# Editing a nanobody against a nucleotidyl transferase domain

The binder covers a helix and the neighbouring strand and loops of a polymerase nucleotidyl transferase domain-containing protein. This surface mixes hydrophobic side chains, exposed backbone and acidic groups.

Target sequence: MRDIGREDLLKELAALQPILERDGVFHMQLFGSRARGDNRADSDVDVLIDVDPDRKFSLFDMAGVYGHIEDRLGLESSVVVRRYTPDDFIDRILLDAIPVF

Starting nanobody (VHH): QVQLQESGGGLVQAGGSLRLSCAASRSIRSIIIVNWYRQPPGMQRELVATIVGNTFTKYADSVKGRFTISRDRARNTVYLQMNSLKPEDTGVYYCNAIEVFYPSGSYDSYWGQGTQVTVSS

Modelled complex:
């Protein structure tokens, strides 16, 4: 179990930008308890991503988002893709979201 | 090296429900993709549902709204909740787990032996 603070978490997630951009992820935001600062040490890393609609985003690309985050951080993650998600849920996410890249 | 065991199949009347389980022999943290497939009698195996990580799910059109895939990492188990079952849902259901290793992206694929689901009219 990894005990990581919000600033260090944002830095670690931002380091994934070159890898994830190759697969079509062009924006990422942190949300949920780790963005609010009320998380447990074992809380999931909740991310909202924007993916390029003009290129294929396969299940393996999606698995890559989970895989790279969890490999780097040793924490489980929850990944929300903006264009696959109802607007009312996105609006709630954005209330506490913090840009990563 | 990962053994998968399906359970929860059986005979059920149309309109009924079943919950299938796929239990893994060890921790499945590195298993990022889990699929449920089914093979109807005399037909090719078809993809039914997928879960990626904890939260991303996809379903075949024929089961959307009736089936739910979910995952309990603490129990190393993936579930398929099947509601409003129809005779055309009859078949052998297989779970398939894909363990992906990062950062390399290499993977191993594992299959269970299957569990029979029979939906009577």
């Amino acid at each position: 179990m990894r005990d990581i603070g919000r600033e260090d978490l944002l830095k670690e997630l931002a380091a994934l930008q070159p890898i994830l951009e190759r697969d079509g992820v062009f924006h990422m935001q942190l949300f949920g308890s780790r963005a609010r600062g009320d998380n447990r040490a074992d809380s999931d890393v909740d991310v909202l991503i924007d993916v390029d609609p003009d290129r294929k985003f396969s299940l393996f690309d999606m698995a890559g988002v989970y895989g790279h985050i969890e490999d780097r951080l040793g924490l489980e993650s929850s990944v929300v893709v903006r264009r696959y998600t109802p607007d009312d849920f996105i609006d709630r996410i954005l209330l506490d979201a913090i840009p990563v890249f | 090296q990962v053994q998968l065991q399906e359970s929860g199949g059986g005979l059920v009347q149309a309109g009924g429900s079943l919950r299938l389980s796929c239990a893994a022999s060890r921790s499945i943290r590195s298993i990022i993709i889990v699929n449920w497939y089914r093979q109807p009698p005399g037909m090719q195996r078809e993809l039914v549902a997928t879960i990626v990580g904890n939260t991303f799910t996809k379903y075949a059109d024929s089961v959307k709204g009736r089936f739910t895939i979910s995952r309990d990492r603490a129990r190393n188990t993936v579930y398929l909740q099947m509601n409003s079952l129809k005779p055309e849902d009859t078949g052998v259901y297989y779970c398939n787990a894909i363990e992906v290793f990062y950062p390399s992206g290499s993977y191993d694929s594992y299959w269970g032996q299957g569990t029979q689901v029979t939906v009577s009219s």

Numbering runs sequentially along each chain, without an antibody scheme. Every structure and every effect on binding described here is computed, not measured.

At the start, the binder's CDR3 lies against target F60 and the helix beyond it, CDR2 covers target L59, M62 and Y66, and R29 in CDR1 pairs with target E76. Each variant is built on the best design so far, the incumbent, and compared with it. Edits always name binder residues.

## Y102P

Assume Y102P is introduced in CDR3. Is binding predicted to drop? Yes, it is. Y102 hydrogen-bonds to the backbone of target A63 and G64 and rests against G64, G67 and H68. With proline, the binder has no reliable placement. Proline stiffens the backbone and removes its amide hydrogen, which may keep the loop from fitting the helix. The starting design stays.

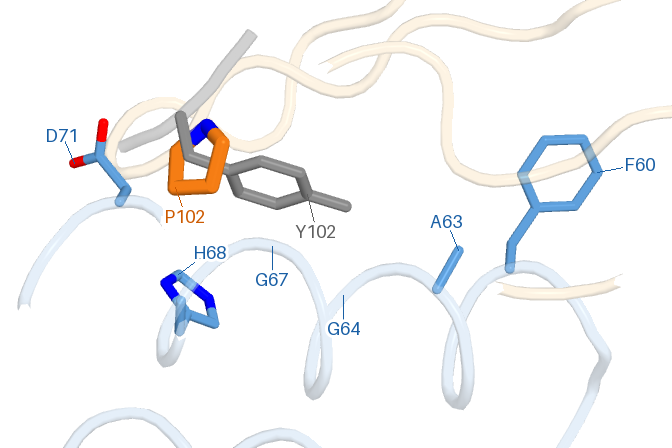
Y102P near target A63, G64, G67 and H68, with the old side chain gray, the new one orange and target residues blue. Throughout, dashed lines are the polar contacts of just the one model drawn; the discussion ignores those that don't recur across predictions.

## N54S+T55N+V100I

Does the N54S+T55N+V100I variant bind more tightly than the incumbent? Yes, far more tightly, by prediction. In CDR2, position 54 trades a hydrogen bond to target E76 for bonds to S78 and the S77 backbone. N55 keeps threonine's contacts with target Y66 and S78 and adds a hydrogen bond to the V79 backbone. In CDR3, I100 touches target F60 as valine does. Small polar side chains seem to suit the strand, though the credit cannot be divided. All three edits carry forward.

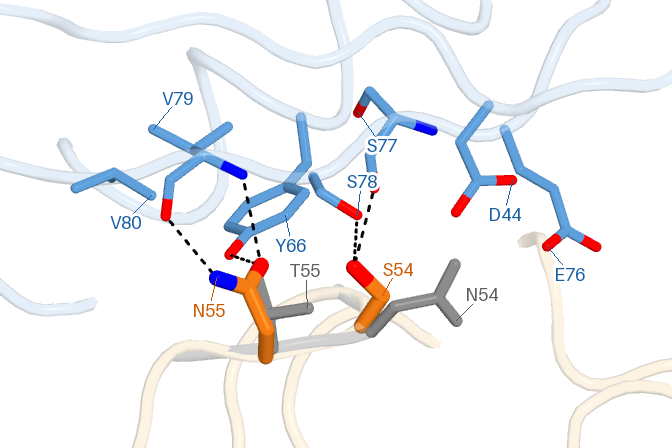
T55N and N54S beside target Y66, E76, S77, S78 and V79.

## R29Q+Y107M

Might R29Q+Y107M be expected to bind more poorly? Yes, much poorer binding is expected. In the incumbent, R29 only grazes target E70, while Y107 in CDR3 leans on target F60. The variant cannot be placed with confidence. Losing a positive charge near acidic residues could be responsible, as could losing an aromatic ring. Neither edit is kept.

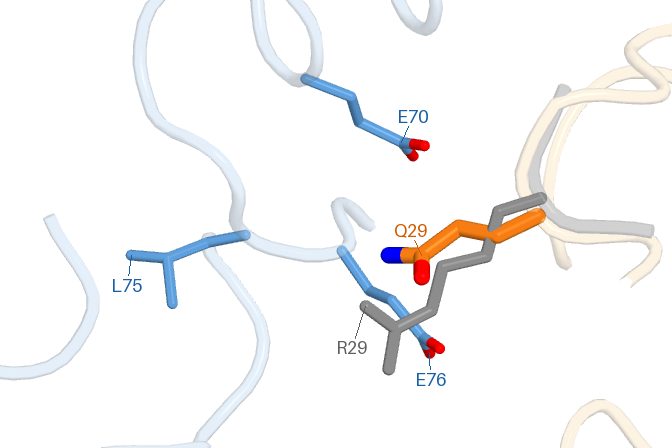
R29Q near target E70, L75 and E76, with the variant laid onto the earlier design's pose.

## V52L+S54N

What is the expected outcome of V52L+S54N? Binding is likely much impaired. V52 sits against target M62, A63 and Y66, with a backbone hydrogen bond to Y66. Leucine reaches L59 but lets go of Y66, and N54 abandons the strand's S77 and S78 for target D44. Binder F56 also loses target Y66 and Y84. The larger side chains together appear to displace CDR2, and the incumbent stands.

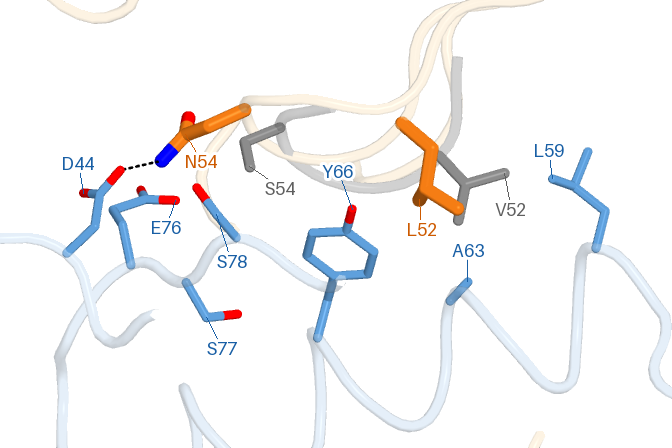
V52L and S54N among target D44, L59, A63, Y66, S77 and S78.

## N55H

Suppose N55H is present. Would the nanobody become a poorer binder? Yes, a far poorer one in the prediction. Histidine still touches target S78, but it hydrogen-bonds to D44 in place of Y66 and the V79 backbone. Binder S54 loses its bonds to the strand, and V52 its bond to target Y66. Polarity alone seems insufficient here, with the ring probably too bulky to stand in for asparagine's amide. N55 stays.

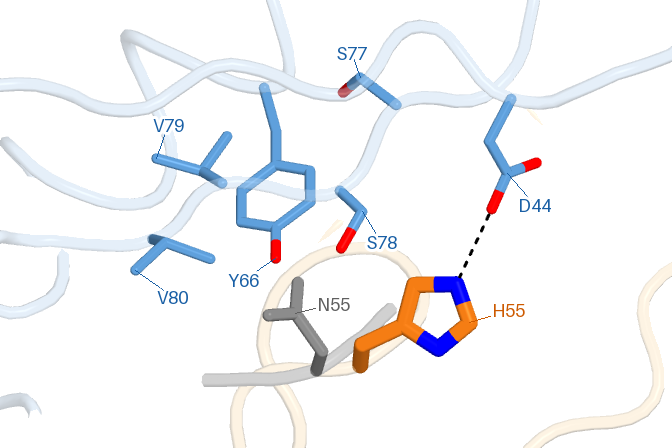
N55H beside target D44, Y66, S78 and V79.

## I28L+I31A

If I28L+I31A is introduced in CDR1, is binding predicted to drop? No, it is predicted to rise. Neither isoleucine has a lasting target contact, nor does L28, and A31 only brushes target A63 and G67. The larger change is next door, where binder S30 now lies against target Y66 and hydrogen-bonds to E70 through both backbone and side chain. Binder I32 and I33 leave target A63, and S54 loses its bond to S78. A smaller residue at 31 may let the loop settle differently, although neither edit is tested alone. Both carry forward.

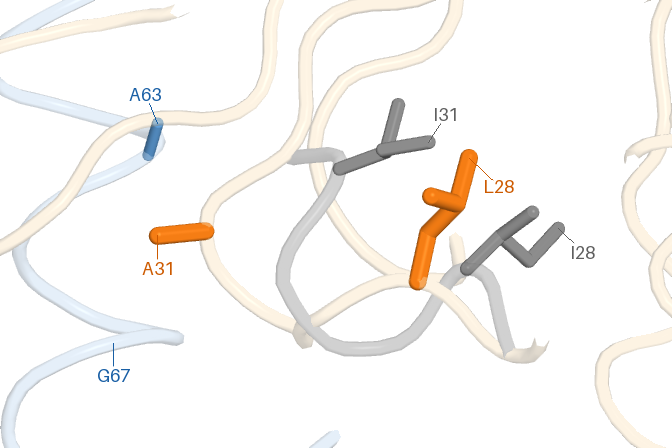
I31A and I28L with target A63 and G67, with the old binder laid onto the new pose.

## F56L

Does the F56L variant bind more tightly than the incumbent? No, it is modelled to bind far less tightly. In CDR2, F56 spans target M62 and Y84. Leucine keeps M62 and touches Y66, but loses Y84 and the backbone hydrogen bond to Y66. Backbone bonds from binder S30 and V52 go too. The broad aromatic ring probably fills this spot in a way leucine cannot, so F56 remains.

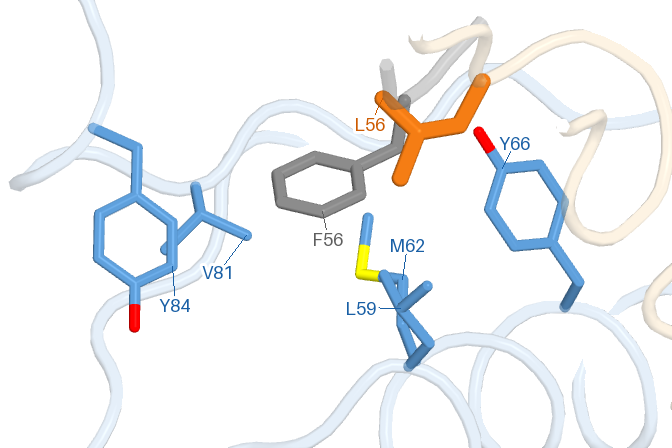
F56L among target L59, M62, Y66 and Y84.

## V52I

Might V52I be expected to bind more poorly? Yes, poorer binding is expected. Isoleucine touches the same target residues as valine: L59, M62, A63 and Y66. Yet positions 52 and 56 both lose their backbone hydrogen bonds to Y66, and new contacts from binder I33, N55 and F56 do not compensate. The site seems sized for valine, with even one more carbon nudging the loop. V52 is retained.

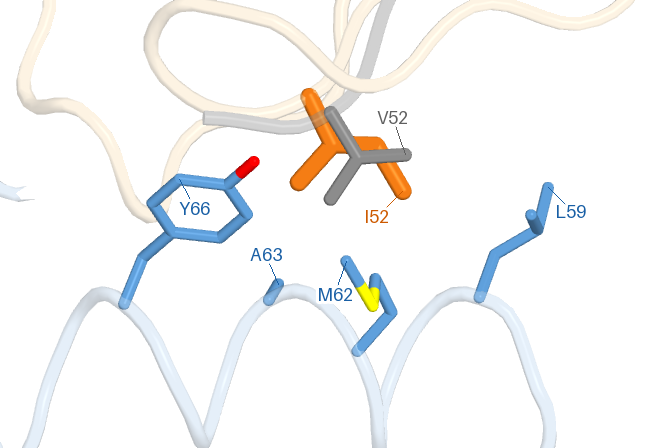
V52I against target L59, M62, A63 and Y66.

## Y102F

How is Y102F expected to compare with the incumbent? Binding is likely comparable. Tyrosine at this stage hydrogen-bonds to the backbone of target F60 and G64. Phenylalanine gives up those bonds but still rests on G64 and H68. The hydroxyl apparently adds little, perhaps because its bonds only repay the cost of shedding water. The incumbent is unchanged.

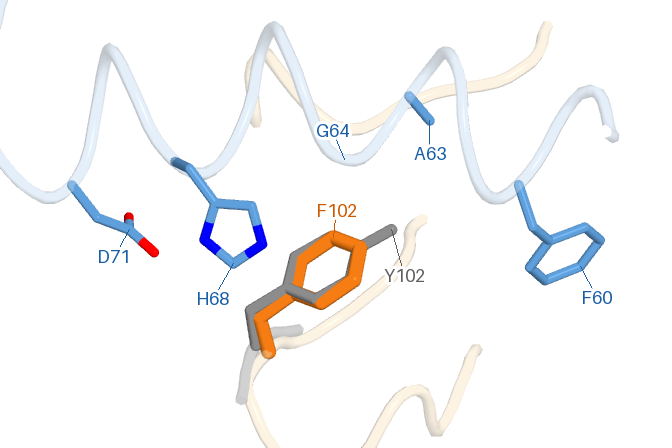
Y102F near target F60, G64 and H68.

## R29L

Suppose R29L is present. Would this be a poorer binder? Yes, a much poorer one is predicted. R29 now forms a salt bridge with target D71, and with leucine no dependable binding arrangement emerges. Because this edit comes alone, it points to the arginine itself, whose charge and reach suit the acidic end of the helix. R29 stays.

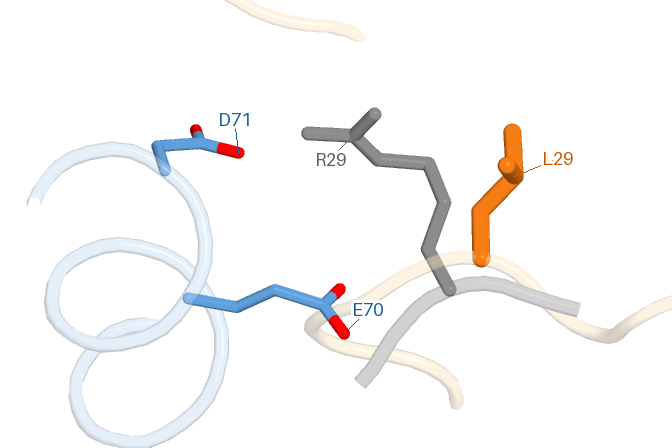
R29L near target E70 and D71, with the variant laid onto the earlier design's pose.

## I98L+I100V

Assume I98L+I100V is introduced in CDR3. Is binding predicted to drop? Yes, a drop is predicted. Both isoleucines press on target F60. V100 still does, but L98 hardly reaches it. Binder V52 loses its bond to target Y66, while I33 and F56 gain hydrophobic contacts. A looser fit around F60 is a plausible cause, and both isoleucines are kept.

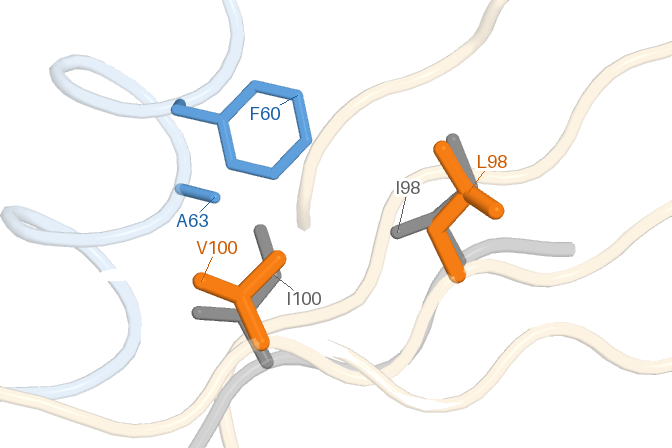
I100V and I98L beside target F60 and A63.

## R29F

Does the R29F variant bind more tightly than the incumbent? No, far less tightly, according to the prediction. Phenylalanine cannot form arginine's salt bridge with target D71, and the binder's position again becomes uncertain. An aromatic ring serves no better than leucine, which suggests that charge matters here more than bulk. The edit is discarded.

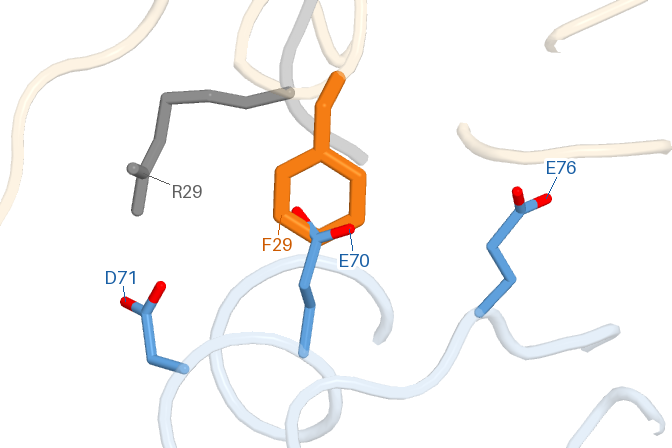
R29F near target E70, D71 and E76, with the variant laid onto the earlier design's pose.

## S30R+S54T+Y107M

Might S30R+S54T+Y107M be expected to bind more poorly? Yes, much more poorly. S30 nestles against target Y66 and hydrogen-bonds to E70, whereas arginine merely skims E70 despite its opposite charge. T54 keeps the bond to the target's S77 backbone and adds contact with E76, and M107 still touches F60. Binder V52 loses its bond to target Y66. The loss at position 30 is the most visible suspect, but it is not isolated. None of the edits is kept.

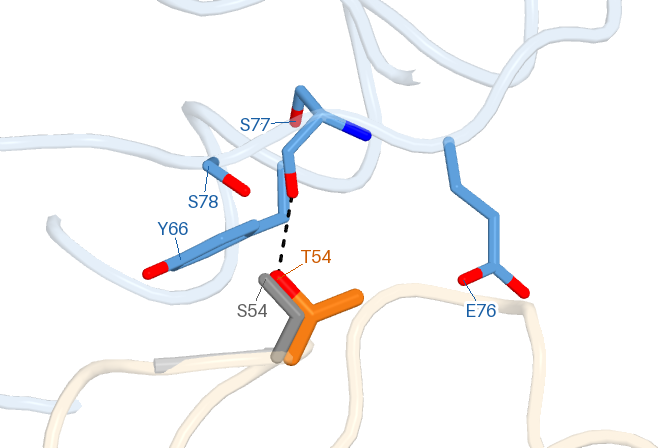
S54T beside target Y66, E76, S77 and S78.

## Y102T

What should be expected of Y102T relative to the incumbent? Binding is likely improved. Threonine gives up tyrosine's hydrogen bonds to the target backbone but keeps G64 and H68, adds G67 and hydrogen-bonds to D71. Binder I100 gains target A63, while F56 loses its backbone bond to Y66. Glycines leave the helix surface flat, so a short side chain can probably sit close while offering its hydroxyl to the aspartate. Y102T carries forward.

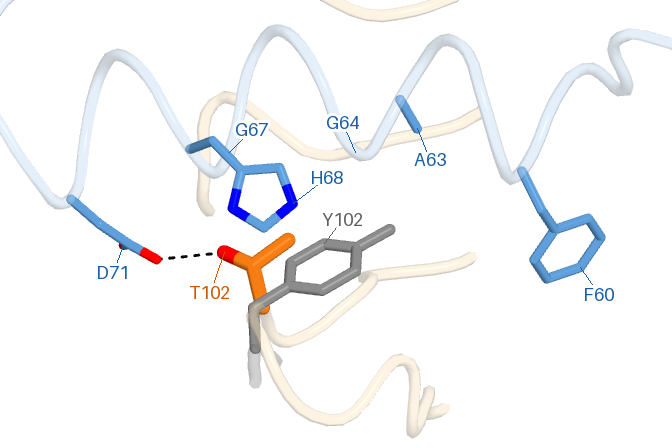
Y102T against target G64, G67, H68 and D71.

## S30K+G53P

Suppose S30K+G53P is present. Would the nanobody bind more poorly? Yes, far more poorly in the computation. In the incumbent, S30 holds target Y66 and E70, and G53 in CDR2 lightly touches Y66. The variant has no convincing docked position. Lysine may be too long for serine's place, or proline may forbid a turn that glycine allows. Both edits are dropped.

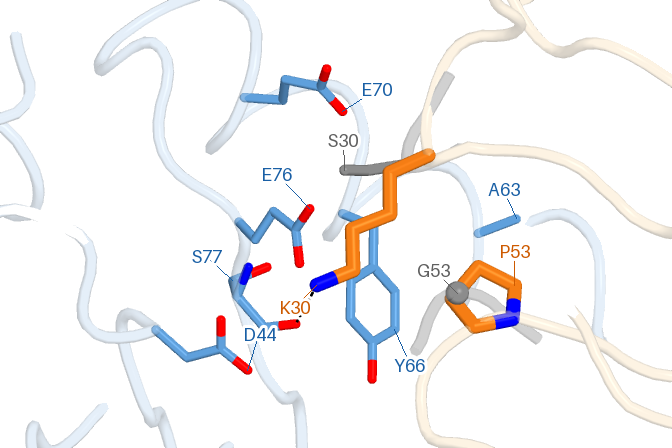
S30K and G53P near target Y66, E70, E76 and S77.

## A31I+Y107F

With A31I+Y107F introduced, is binding predicted to drop? Yes, sharply. Isoleucine makes fuller contact with target A63, Y66 and G67 than alanine does, and F107 stays on F60. However, binder S30 loses target Y66, I100 loses A63 and T102 loses G64. The bulk at 31 may prop neighbouring loops off the helix, though the missing hydroxyl at 107 could also contribute. The incumbent holds.

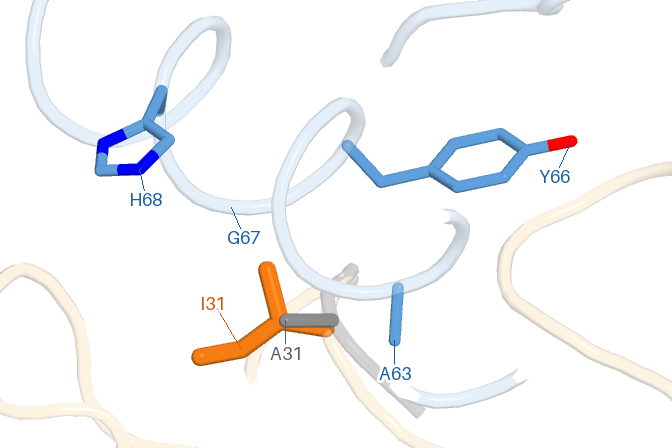
A31I against target A63, Y66 and G67.

## N55L+I100V+P103R

Does the N55L+I100V+P103R variant bind more tightly than the incumbent? No, weaker binding is predicted. L55 keeps target S78 and bonds to Y66 through its backbone, but loses the bond to V79. Binder S54 picks up Y66 as V52 releases it. V100 retains target F60 and A63, and position 103 in CDR3 exchanges a faint contact with H68 for one with D71. Losing the amide at 55 is a reasonable but unproven explanation. The variant is set aside.

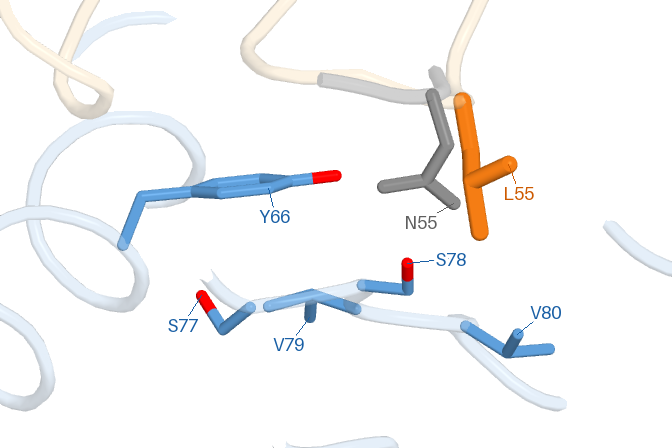
N55L beside target Y66, S78 and V79.

## N55F+T102I+Y107Q

Might N55F+T102I+Y107Q be expected to bind more poorly? Yes, considerably poorer binding is expected. F55 moves onto target V80 and F89, leaving asparagine's hydrogen bonds behind. I102 keeps target G67 and H68 but loses G64 and the bond to D71, while Q107 still meets F60. Hydrophobic groups replace well-placed polar ones at both 55 and 102, which may explain the outcome. Nothing carries forward.

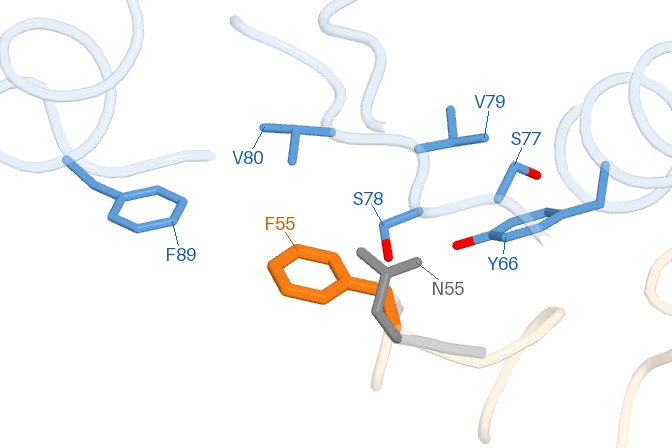
N55F among target Y66, S78, V79, V80 and F89.

## N55L+F56L+Y107M

How is N55L+F56L+Y107M expected to fare against the incumbent? Binding is likely severely impaired. The edits remove the amide that bonds to target Y66 and V79, the ring on L59, M62 and Y84, and the ring on F60. No trustworthy complex results, so new contacts cannot be read. F56L alone is already predicted to be very costly and could account for much of this. The incumbent remains.

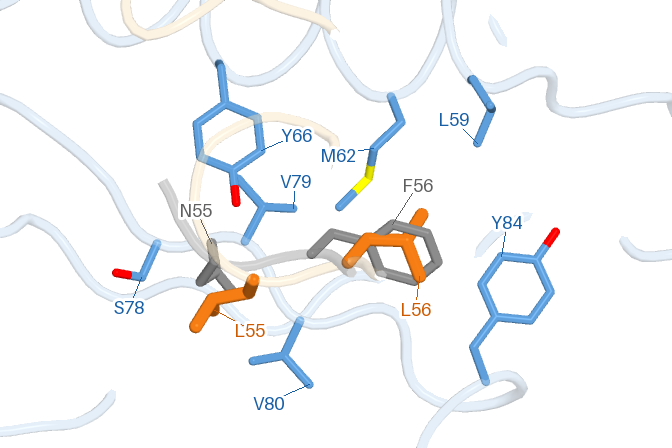
N55L and F56L near target L59, M62, Y66, V79 and Y84.

## The best design and what the target wants

The best design carries I28L+I31A+N54S+T55N+V100I+Y102T. It is predicted to bind far better than the starting nanobody, and its modelled interface is confident.

Final sequence: QVQLQESGGGLVQAGGSLRLSCAASRSLRSAIIVNWYRQPPGMQRELVATIVGSNFTKYADSVKGRFTISRDRARNTVYLQMNSLKPEDTGVYYCNAIEIFTPSGSYDSYWGQGTQVTVSS

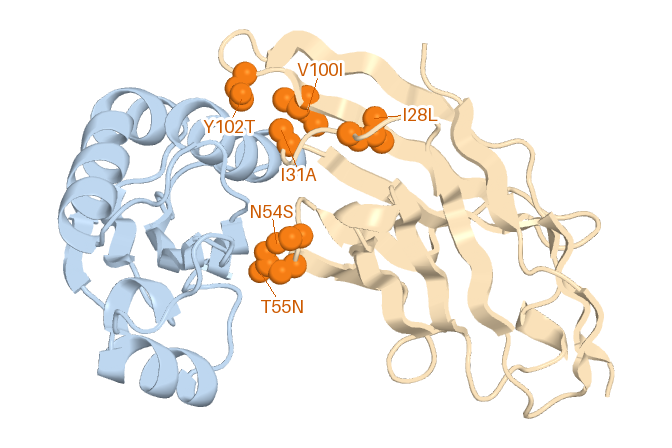
The final complex, with the target pale blue, the binder pale orange and side chains that differ from the start as orange spheres.

The predictions favor closely fitted hydrophobic side chains over the target's L59, F60, M62 and A63. Binder I33, I98, I100 and Y107 surround F60, valine suits position 52, and an aromatic F56 reaches target Y84. Y107 is only ever changed alongside other residues, so its own importance is unresolved.

Along the target strand, they favor compact polar residues, with binder S54 and N55 bonding to the backbone of S77 and V79. At the acidic patch, they favor R29 paired with target D71, S30 bonded to E70, and T102 lying close to the helix glycines with its hydroxyl on D71. Framework R73, never edited, adds salt bridges to target E70 and E76. A small residue at 31 also appears helpful, on evidence from combined edits.

They disfavor an uncharged residue at 29, anything larger than valine at 52, a ring at 55, leucine at 56 and proline at 102. Long basic residues at 30 and hydrophobic ones at 55 also fare poorly in the predictions, though only in combination with other edits.